Nanobody mutants against a DUF1150 domain-containing protein

Target, a DUF1150 domain-containing protein from Pseudomonadota: MLNDENTPRFDAEPIVYIRHLGADEVQDLVPANALEGIGRPEDLFIVSSADGQQLAIVEGRDAAFAAARLHDLTPVSVH

Starting nanobody, numbered sequentially along the chain: EVQLVESGGGLVQPGGSLRLSCAASGFTSGIYAMAWFRQAPGKEREFVAESRRGGGTDYGASVVGRFTMSRDDSKNTVYLQMNSLRAEDTAVYYCAARLSIIPIAEYDYWGQGTLVTVSS

Backbone model:
């Protein structure tokens, strides 16, 4: 399988990691005004780049995956 | 998937009022925020208003005090009440939706737009 001649498109659709936020993390990572109207703060997920940069926080696992795919990212679950 | 359909655009006199609607369908339980943008010919798209779950609402500086965004959760619909309209409010108005609390990009879904013309 030849990988050396692949176009930059592999680089343009990076893998992102989706994991559940623990209760302490929610308080630390989510601004208080963004918590308004969150129905299930125990159901928050963070979308992170491969180098650990926080890209998004989303309520609901399905919504987190959908958001990543809508922006041409490849989501993978981690714990 | 989410689909957004705007309606209520039309021709209105300066000083008049108009109410826009945006109905969401599909995976609406995942929507955290809905917003209105507008784009006049030859200009960049301009933020108008955003409503988030929990009731937080922000307005663009050019419309604050004149426009009010509201929603009807039973219909998955947001509204933009536009009062004291001016010629510079003429634009195509777009509805947008965001799944993220803290977003990858500004918005995930966009409607096709509804034209508002403010003219004597």
């Amino acid at each position: 399988m030849l990988n050396d001649e692949n176009t930059p498109r592999f680089d343009a659709e990076p893998i992102v990691y989706i994991r559940h936020l623990g209760a302490d993390e929610v308080q630390d990572l989510v601004p208080a005004n963004a918590l308004e109207g969150i129905g299930r703060p125990e159901d928050l997920f963070i979308v992170s780049s491969a180098d650990g940069q926080q890209l998004a926080i989303v309520e609901g696992r399905d919504a987190a995956f959908a958001a990543a795919r809508l922006h041409d990212l490849t989501p993978v679950s981690v714990h | 998937e989410v689909q957004l359909v705007e309606s209520g655009g039309g021709l209105v006199q300066p000083g008049g009022s108009l109410r826009l609607s945006c109905a969401a369908s599909g995976f609406t339980s995942g929507i955290y925020a809905m917003a209105w943008f507008r784009q006049a010919p030859g200009k960049e798209r301009e933020f108008v208003a955003e409503s988030r779950r929990g009731g937080g609402t922000d307005y663009g500086a050019s419309v604050v005090g004149r426009f009010t965004m509201s929603r009807d959760d039973s219909k998955n619909t947001v509204y933009l009440q536009m009062n004291s309209l001016r010629a510079e409010d003429t634009a195509v108005y777009y509805c947008a939706a965001r799944l993220s609390i803290i977003p990858i990009a500004e918005y995930d879904y966009w409607g096709q737009g509804t034209l508002v013309t403010v003219s004597s």

All structures and binding effects here are inferred by computation, and none is measured.

1. Checking R53S/I104M in silico; it looks like a wash. In binder CDR2, S53 gives up the arginine's salt bridge to target E59 and only grazes target G37. In CDR3, M104 keeps target A56 and H71 but trades L55 and L73 for V47, A67 and A68. A loss at one site may offset a gain at the other, or both changes may matter little. The starting design remains the incumbent.

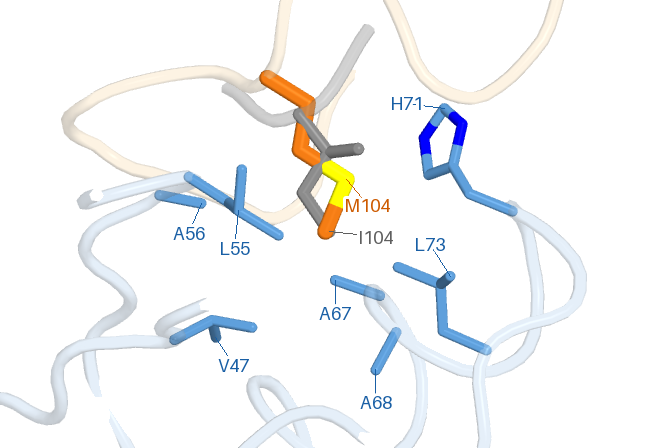
I104M, with the old side chain in gray, the new one in orange, and target residues including V47, A56, A67 and H71 in blue. These views use one predicted model apiece and draw its polar contacts as dashes; the description keeps to bonds found in a majority of the models.

2. On the matter of G30M/I104F, predicted binding improves. Binder F104 retains target L55, A56 and H71, lets go of L73 and adds V47 and A67, so its ring spans a largely nonpolar patch between strand and helix. In CDR1, M30 finds no lasting partner, where glycine brushes target A63. The contacts point toward F104, though this pair cannot settle the credit. The mutant becomes the incumbent.

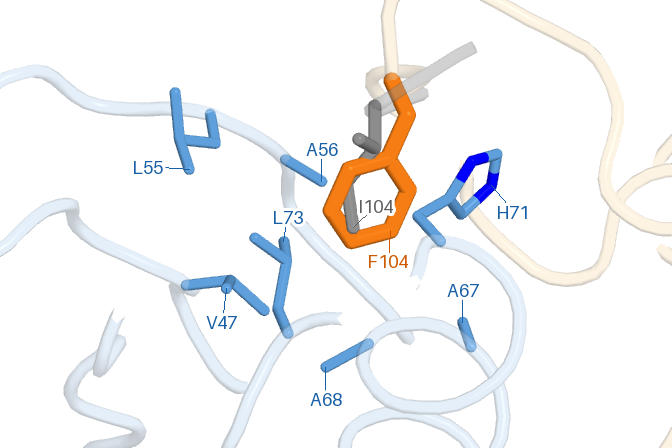
I104F among target V47, L55, A56, A67, H71 and L73.

3. Consider L99A. Relative to the incumbent, computed affinity is lowered. Binder L99, in CDR3, only skims target V58 and A63 in the incumbent, although it rests on the helix at A63, A66 and A67 in the starting design. The alanine mutant cannot be placed reliably on the target, so lost hydrophobic bulk is only a plausible explanation. L99 stays.

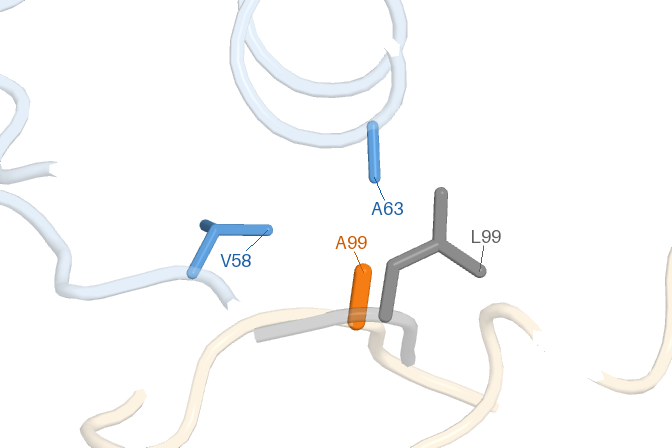
L99A beside target V58 and A63.

4. Looking at G56R today. Predicted call: enhances binding. The CDR2 glycine has no stable contact, while arginine just reaches target N33 and E36. A positive charge near the acidic E36 may help, but such glancing contact does not firmly explain the gain. R56 joins the incumbent.

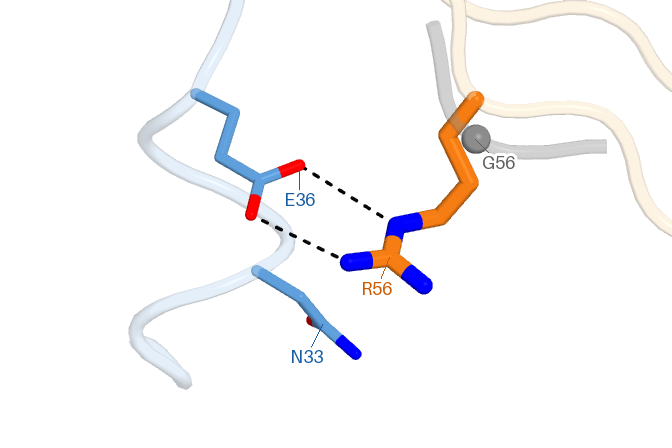
G56R near target N33 and E36.

5. Relative to the incumbent, Y32W/Y109I strengthens the modelled association with the target. In CDR1, W32 loses the tyrosine's hydrogen bond to the backbone of target A34, keeps I38 and adds G37. In CDR3, I109 leans on target L70 as the tyrosine does. Elsewhere, binder L99 gains target A66 and L70, and binder M30 gains target D62, while binder I101 loses its packing against target L44 and I57. Closer seating on the helix may outweigh those losses. Both changes carry forward.

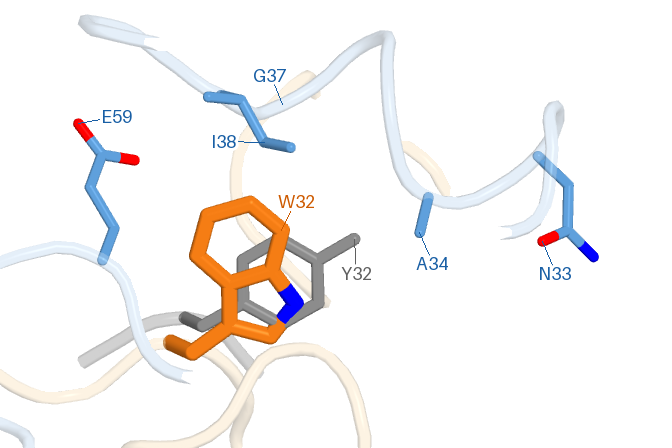
Y32W with target N33, A34, G37, I38 and E59.

6. Entry for the W32Y mutant. Predicted verdict: improved binder. The restored tyrosine gives up target G37, stays against I38 and hydrogen-bonds to the backbone of A34 and E36. Binder I101 also recovers target L44 and I57. A hydroxyl at the ring tip seems to suit this stretch of backbone better than a bulky indole. This new incumbent differs from mutant 4 only by Y109I, so the predicted gain across the two steps belongs to I109.

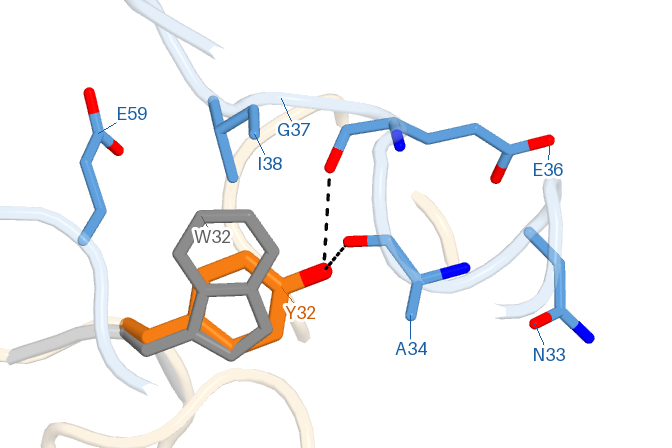
W32Y with target A34, E36, G37 and I38.

7. Checking R53Y/F104L in silico; it looks like a large downgrade. In the incumbent, binder R53 meets target G37 and E59, and binder F104 covers target V47, L55, A56, A67 and H71. Tyrosine cannot form the salt bridge to E59, and leucine offers less surface than phenylalanine. With no trustworthy model of the new complex, neither change can be singled out. Both are dropped.

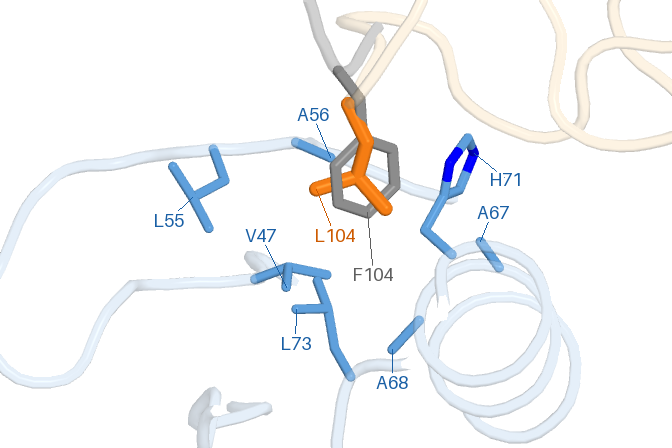
F104L among target V47, L55, A56, A67 and H71.

8. On the matter of F104E, predicted binding is essentially unaffected. Glutamate holds none of the ring's contacts, as might be expected of a charge at a nonpolar patch. The binder shifts instead: its S100 gains target A56 and a hydrogen bond to the I57 backbone, and its I101 gains target A34. Meanwhile binder I102 loses target P31 and its backbone bond with I57, and binder L99 loses target A63. The rearrangement may compensate for the missing ring. The incumbent keeps F104.

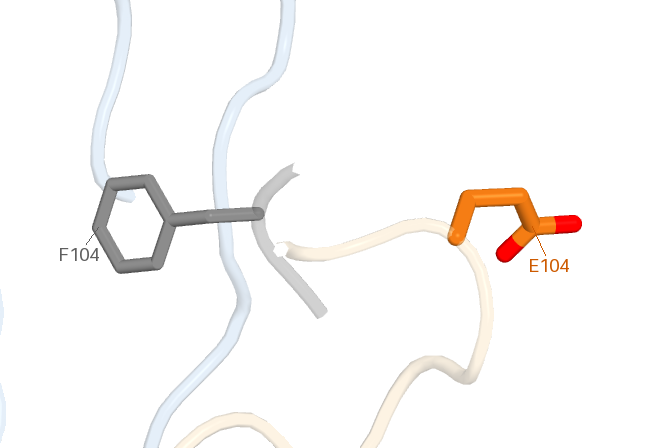
F104E, with the old binder laid onto the new pose and no target residue near enough to draw.

9. Consider S100N. Relative to the incumbent, computed affinity is sharply lowered. At this CDR3 position, serine and asparagine alike only graze target A56, I57 and V58, so the contacts do not explain the drop. Perhaps the larger amide disturbs the loop just where binder I101 and I102 pair with the target strand. S100 stays.

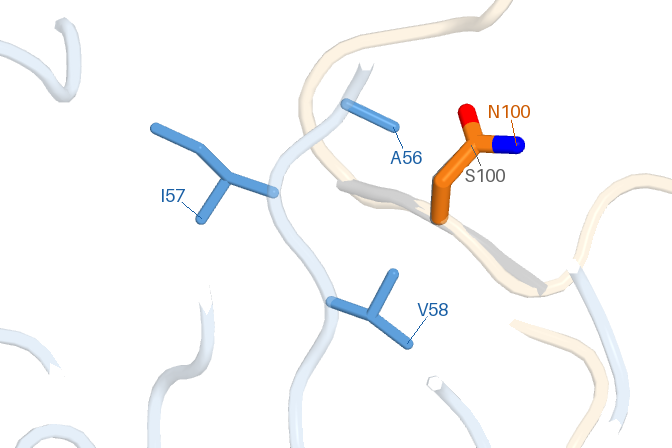
S100N alongside target A56, I57 and V58.

10. Looking at L99S/I101L today. Predicted call: greatly reduces binding. In the incumbent, binder L99 lies along target A63, A66, A67 and L70, while binder I101 sits against target L44 and I57 and pairs with the I57 backbone. The mutant yields no dependable bound structure. Serine removes a hydrophobic side chain and leucine removes the beta branching that favors an extended backbone; either could be responsible. The incumbent stands.

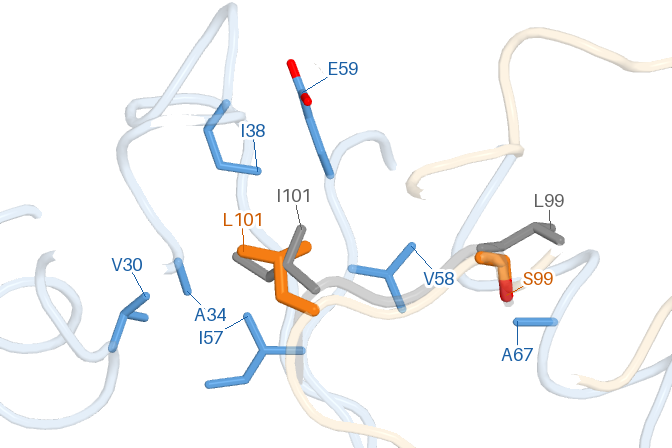
L99S/I101L with target residues including A34, I38, I57, V58 and A67.

11. Relative to the incumbent, R53K/Y107T greatly weakens the modelled association. Lysine keeps the positive charge that binder R53 presents to target E59, but has a shorter reach and fewer hydrogen-bond donors. Binder Y107, in CDR3, merely brushes target H71, though its ring could support the loop. The mutant's position on the target is uncertain and the two effects cannot be separated. Neither change is kept.

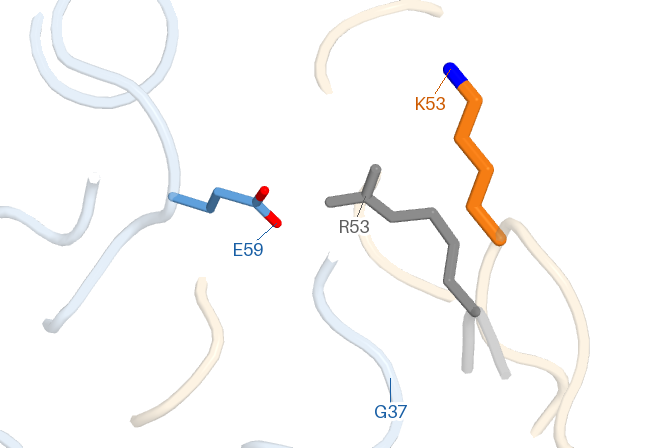
R53K near target G37 and E59.

12. Entry for the I102T mutant. Predicted verdict: impaired binder. In CDR3, T102 preserves both the backbone pairing and the packing with target I57, and adds a hydrogen bond to that residue's backbone. However, it loses the isoleucine's contact with target P31. Nonpolar coverage appears to be worth more here than an extra polar bond, which must compete with water. I102 stays.

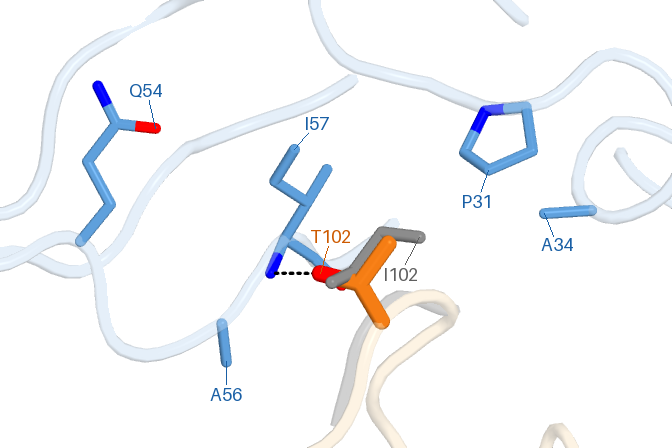
I102T with target P31, A34, Q54, A56 and I57.

13. Checking G54Y/I102F in silico; it looks like a severe downgrade. In CDR2, Y54 settles on target G37, I38 and G39, where glycine hardly reaches G37. Binder R56 gains a salt bridge to target E36, and target G37 exchanges binder R53 for Y32. Binder F102 holds target I57 but, like threonine, loses P31. That loss or the removal of a flexible glycine may contribute, but the contacts do not account for so large a drop. Both changes are discarded.

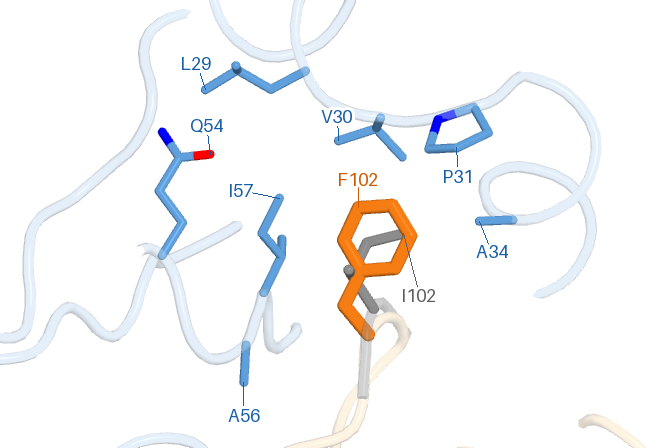
I102F with target L29, V30, P31, A34 and I57.

14. On the matter of L99V/D108F, predicted binding suffers badly. Both CDR3 positions face the same target helix, with binder L99 spanning its nonpolar face and binder D108 touching target L70 and hydrogen-bonding to H71. Valine has less reach than leucine, and a phenyl ring cannot replace the carboxylate's bond. No reliable complex emerges to show which matters more. The incumbent is unchanged.

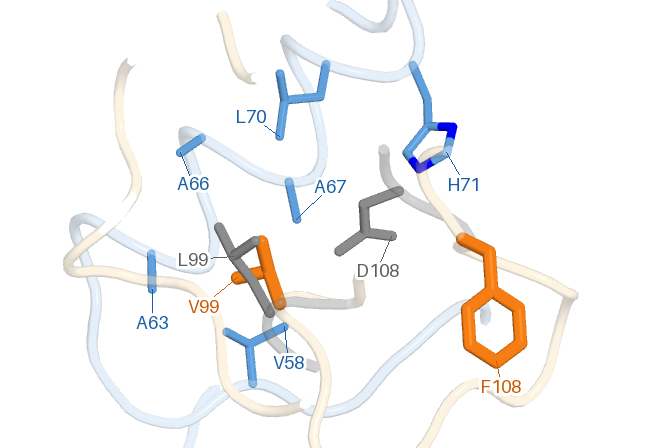
L99V/D108F with target A63, A66, A67, L70 and H71.

15. Consider Y107L. Relative to the incumbent, computed affinity is much lower. The tyrosine's faint contact with target H71 disappears, and the losses spread: binder L99 leaves target A63, binder I102 leaves target P31, and binder D108 leaves target L70. This suggests that Y107 helps hold CDR3 in shape while offering little direct contact of its own. Y107 stays.

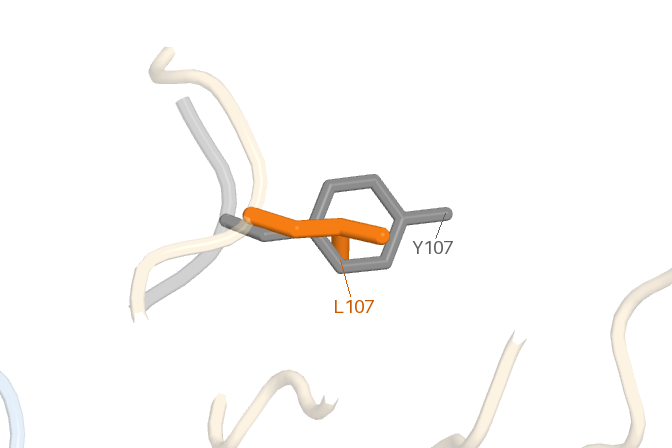
Y107L, with no target residue close enough to appear.

16. Looking at R53W today. Predicted call: strongly reduces binding. Tryptophan forfeits the salt bridge to target E59 and the packing against G37, and only skims E36 and G37. Lost charge may not be the whole cause, since serine is tolerated alongside I104M in mutant 1. A bulky, rigid ring probably also fits poorly beside this target loop. R53 stays.

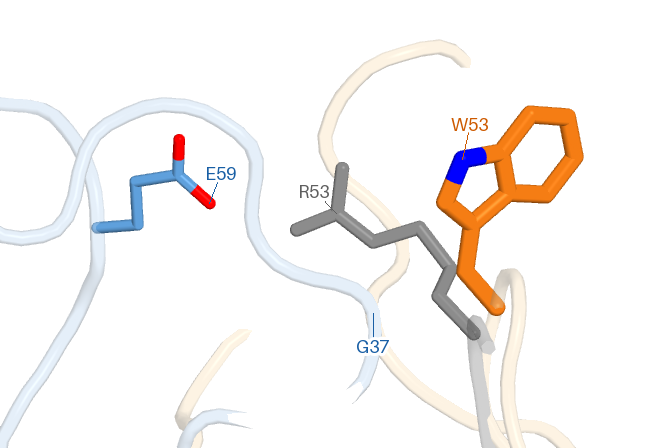
R53W near target G37 and E59.

17. Relative to the incumbent, F104N/Y107I severely weakens the modelled association. Binder N104 retreats from the broad nonpolar patch to target L55 alone, touching it and hydrogen-bonding to its backbone. Binder I107 moves onto target A56 and H71, with a backbone hydrogen bond to H71. Binder S100 and I101 also gain contacts, but binder L99 comes off target A63, A66 and L70. The loop seems to rearrange at the expense of its hold on the helix. Neither change is kept.

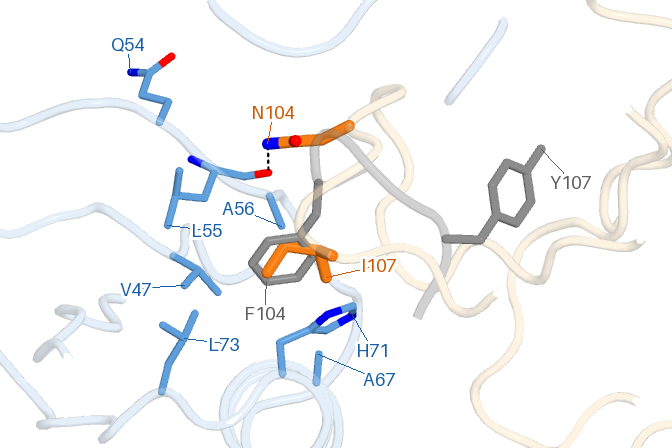
F104N/Y107I with target V47, L55, A56, A67 and H71.

18. Entry for the L99R mutant. Predicted verdict: heavily impaired binder. The leucine's partners, target A63, A66, A67 and L70, are all nonpolar and offer nothing to balance a buried charge. That mismatch is a likely cause, although the mutant has no credible bound model to confirm it. L99 stays.

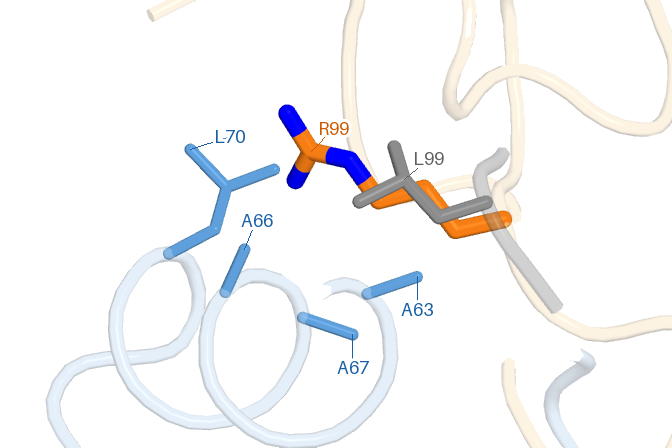
L99R with target A63, A66, A67 and L70.

19. Checking F104I in silico; it looks like a major downgrade. Isoleucine still meets target L55, A56, A67 and H71, and adds L73 and a backbone hydrogen bond with L55, but it no longer reaches V47. This reversion isolates position 104 and supports a role for phenylalanine in the predicted gain of mutant 2. Losing V47 cannot be the full explanation, because glutamate loses it without apparent cost. Isoleucine may instead hold the loop in a less favorable arrangement. F104 stays.

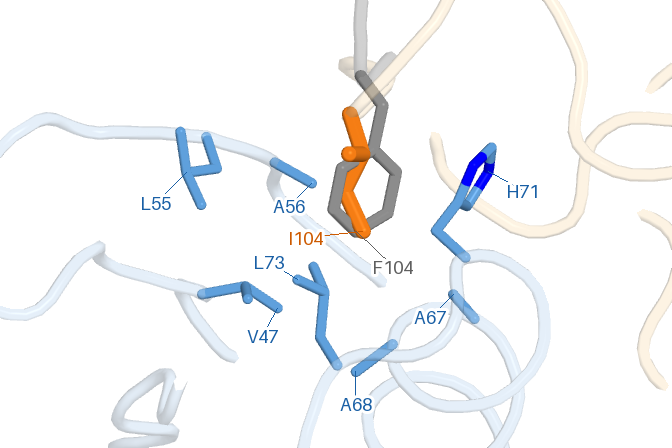
F104I among target V47, L55, A56, A67, H71 and L73.

The best design overall is mutant 6, which carries G30M/G56R/I104F/Y109I. It is predicted to bind far better than the starting nanobody, and its interface is modelled with confidence.

Final sequence: EVQLVESGGGLVQPGGSLRLSCAASGFTSMIYAMAWFRQAPGKEREFVAESRRGGRTDYGASVVGRFTMSRDDSKNTVYLQMNSLRAEDTAVYYCAARLSIIPFAEYDIWGQGTLVTVSS

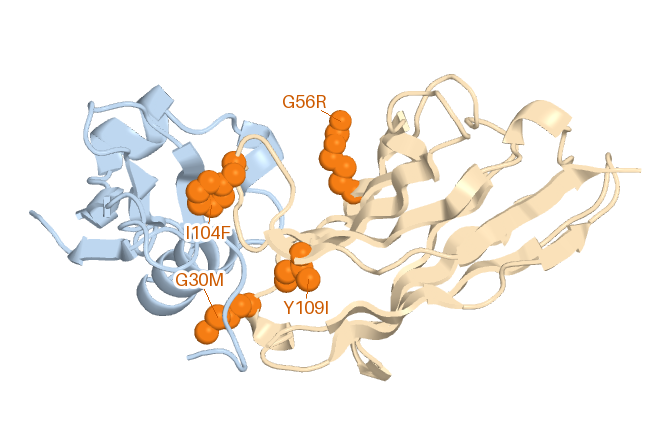
The whole final complex, with the target in pale blue, the binder in pale orange and the side chains that differ from the start as orange spheres.

The predictions favor a largely hydrophobic CDR3 that pairs with the target strand at I57 and covers the neighboring helix. Binder I101 and I102 supply the backbone pairing, with nonpolar side chains reaching target L44 and P31, respectively. Along the helix, the preferred binder residues are leucine at 99 and isoleucine at 109, with D108 bonding to target H71. I101 and D108 are changed only in pairs, so their individual requirements are less certain. At binder 104, phenylalanine is clearly favored over isoleucine, although glutamate draws level in a shifted pose.

Around target N33 to I38, the predictions favor polar and positive partners. Binder Y32 hydrogen-bonds to the target backbone, and binder R56 lies near target E36. Binder R52, which is never varied, forms a salt bridge with E36 and bonds to the backbone of target N33, while binder R53 pairs with target E59. Binder M30 ends up against target D62 and A63, but its own contribution is not isolated.

The predictions argue against shrinking or charging binder L99, and against asparagine at 100, threonine at 102 and tryptophan at 32 or 53. They also favor keeping Y107, since every mutant that replaces it fares far worse. Like S100, it hardly meets the target, so light contact is no assurance that a position is free to change.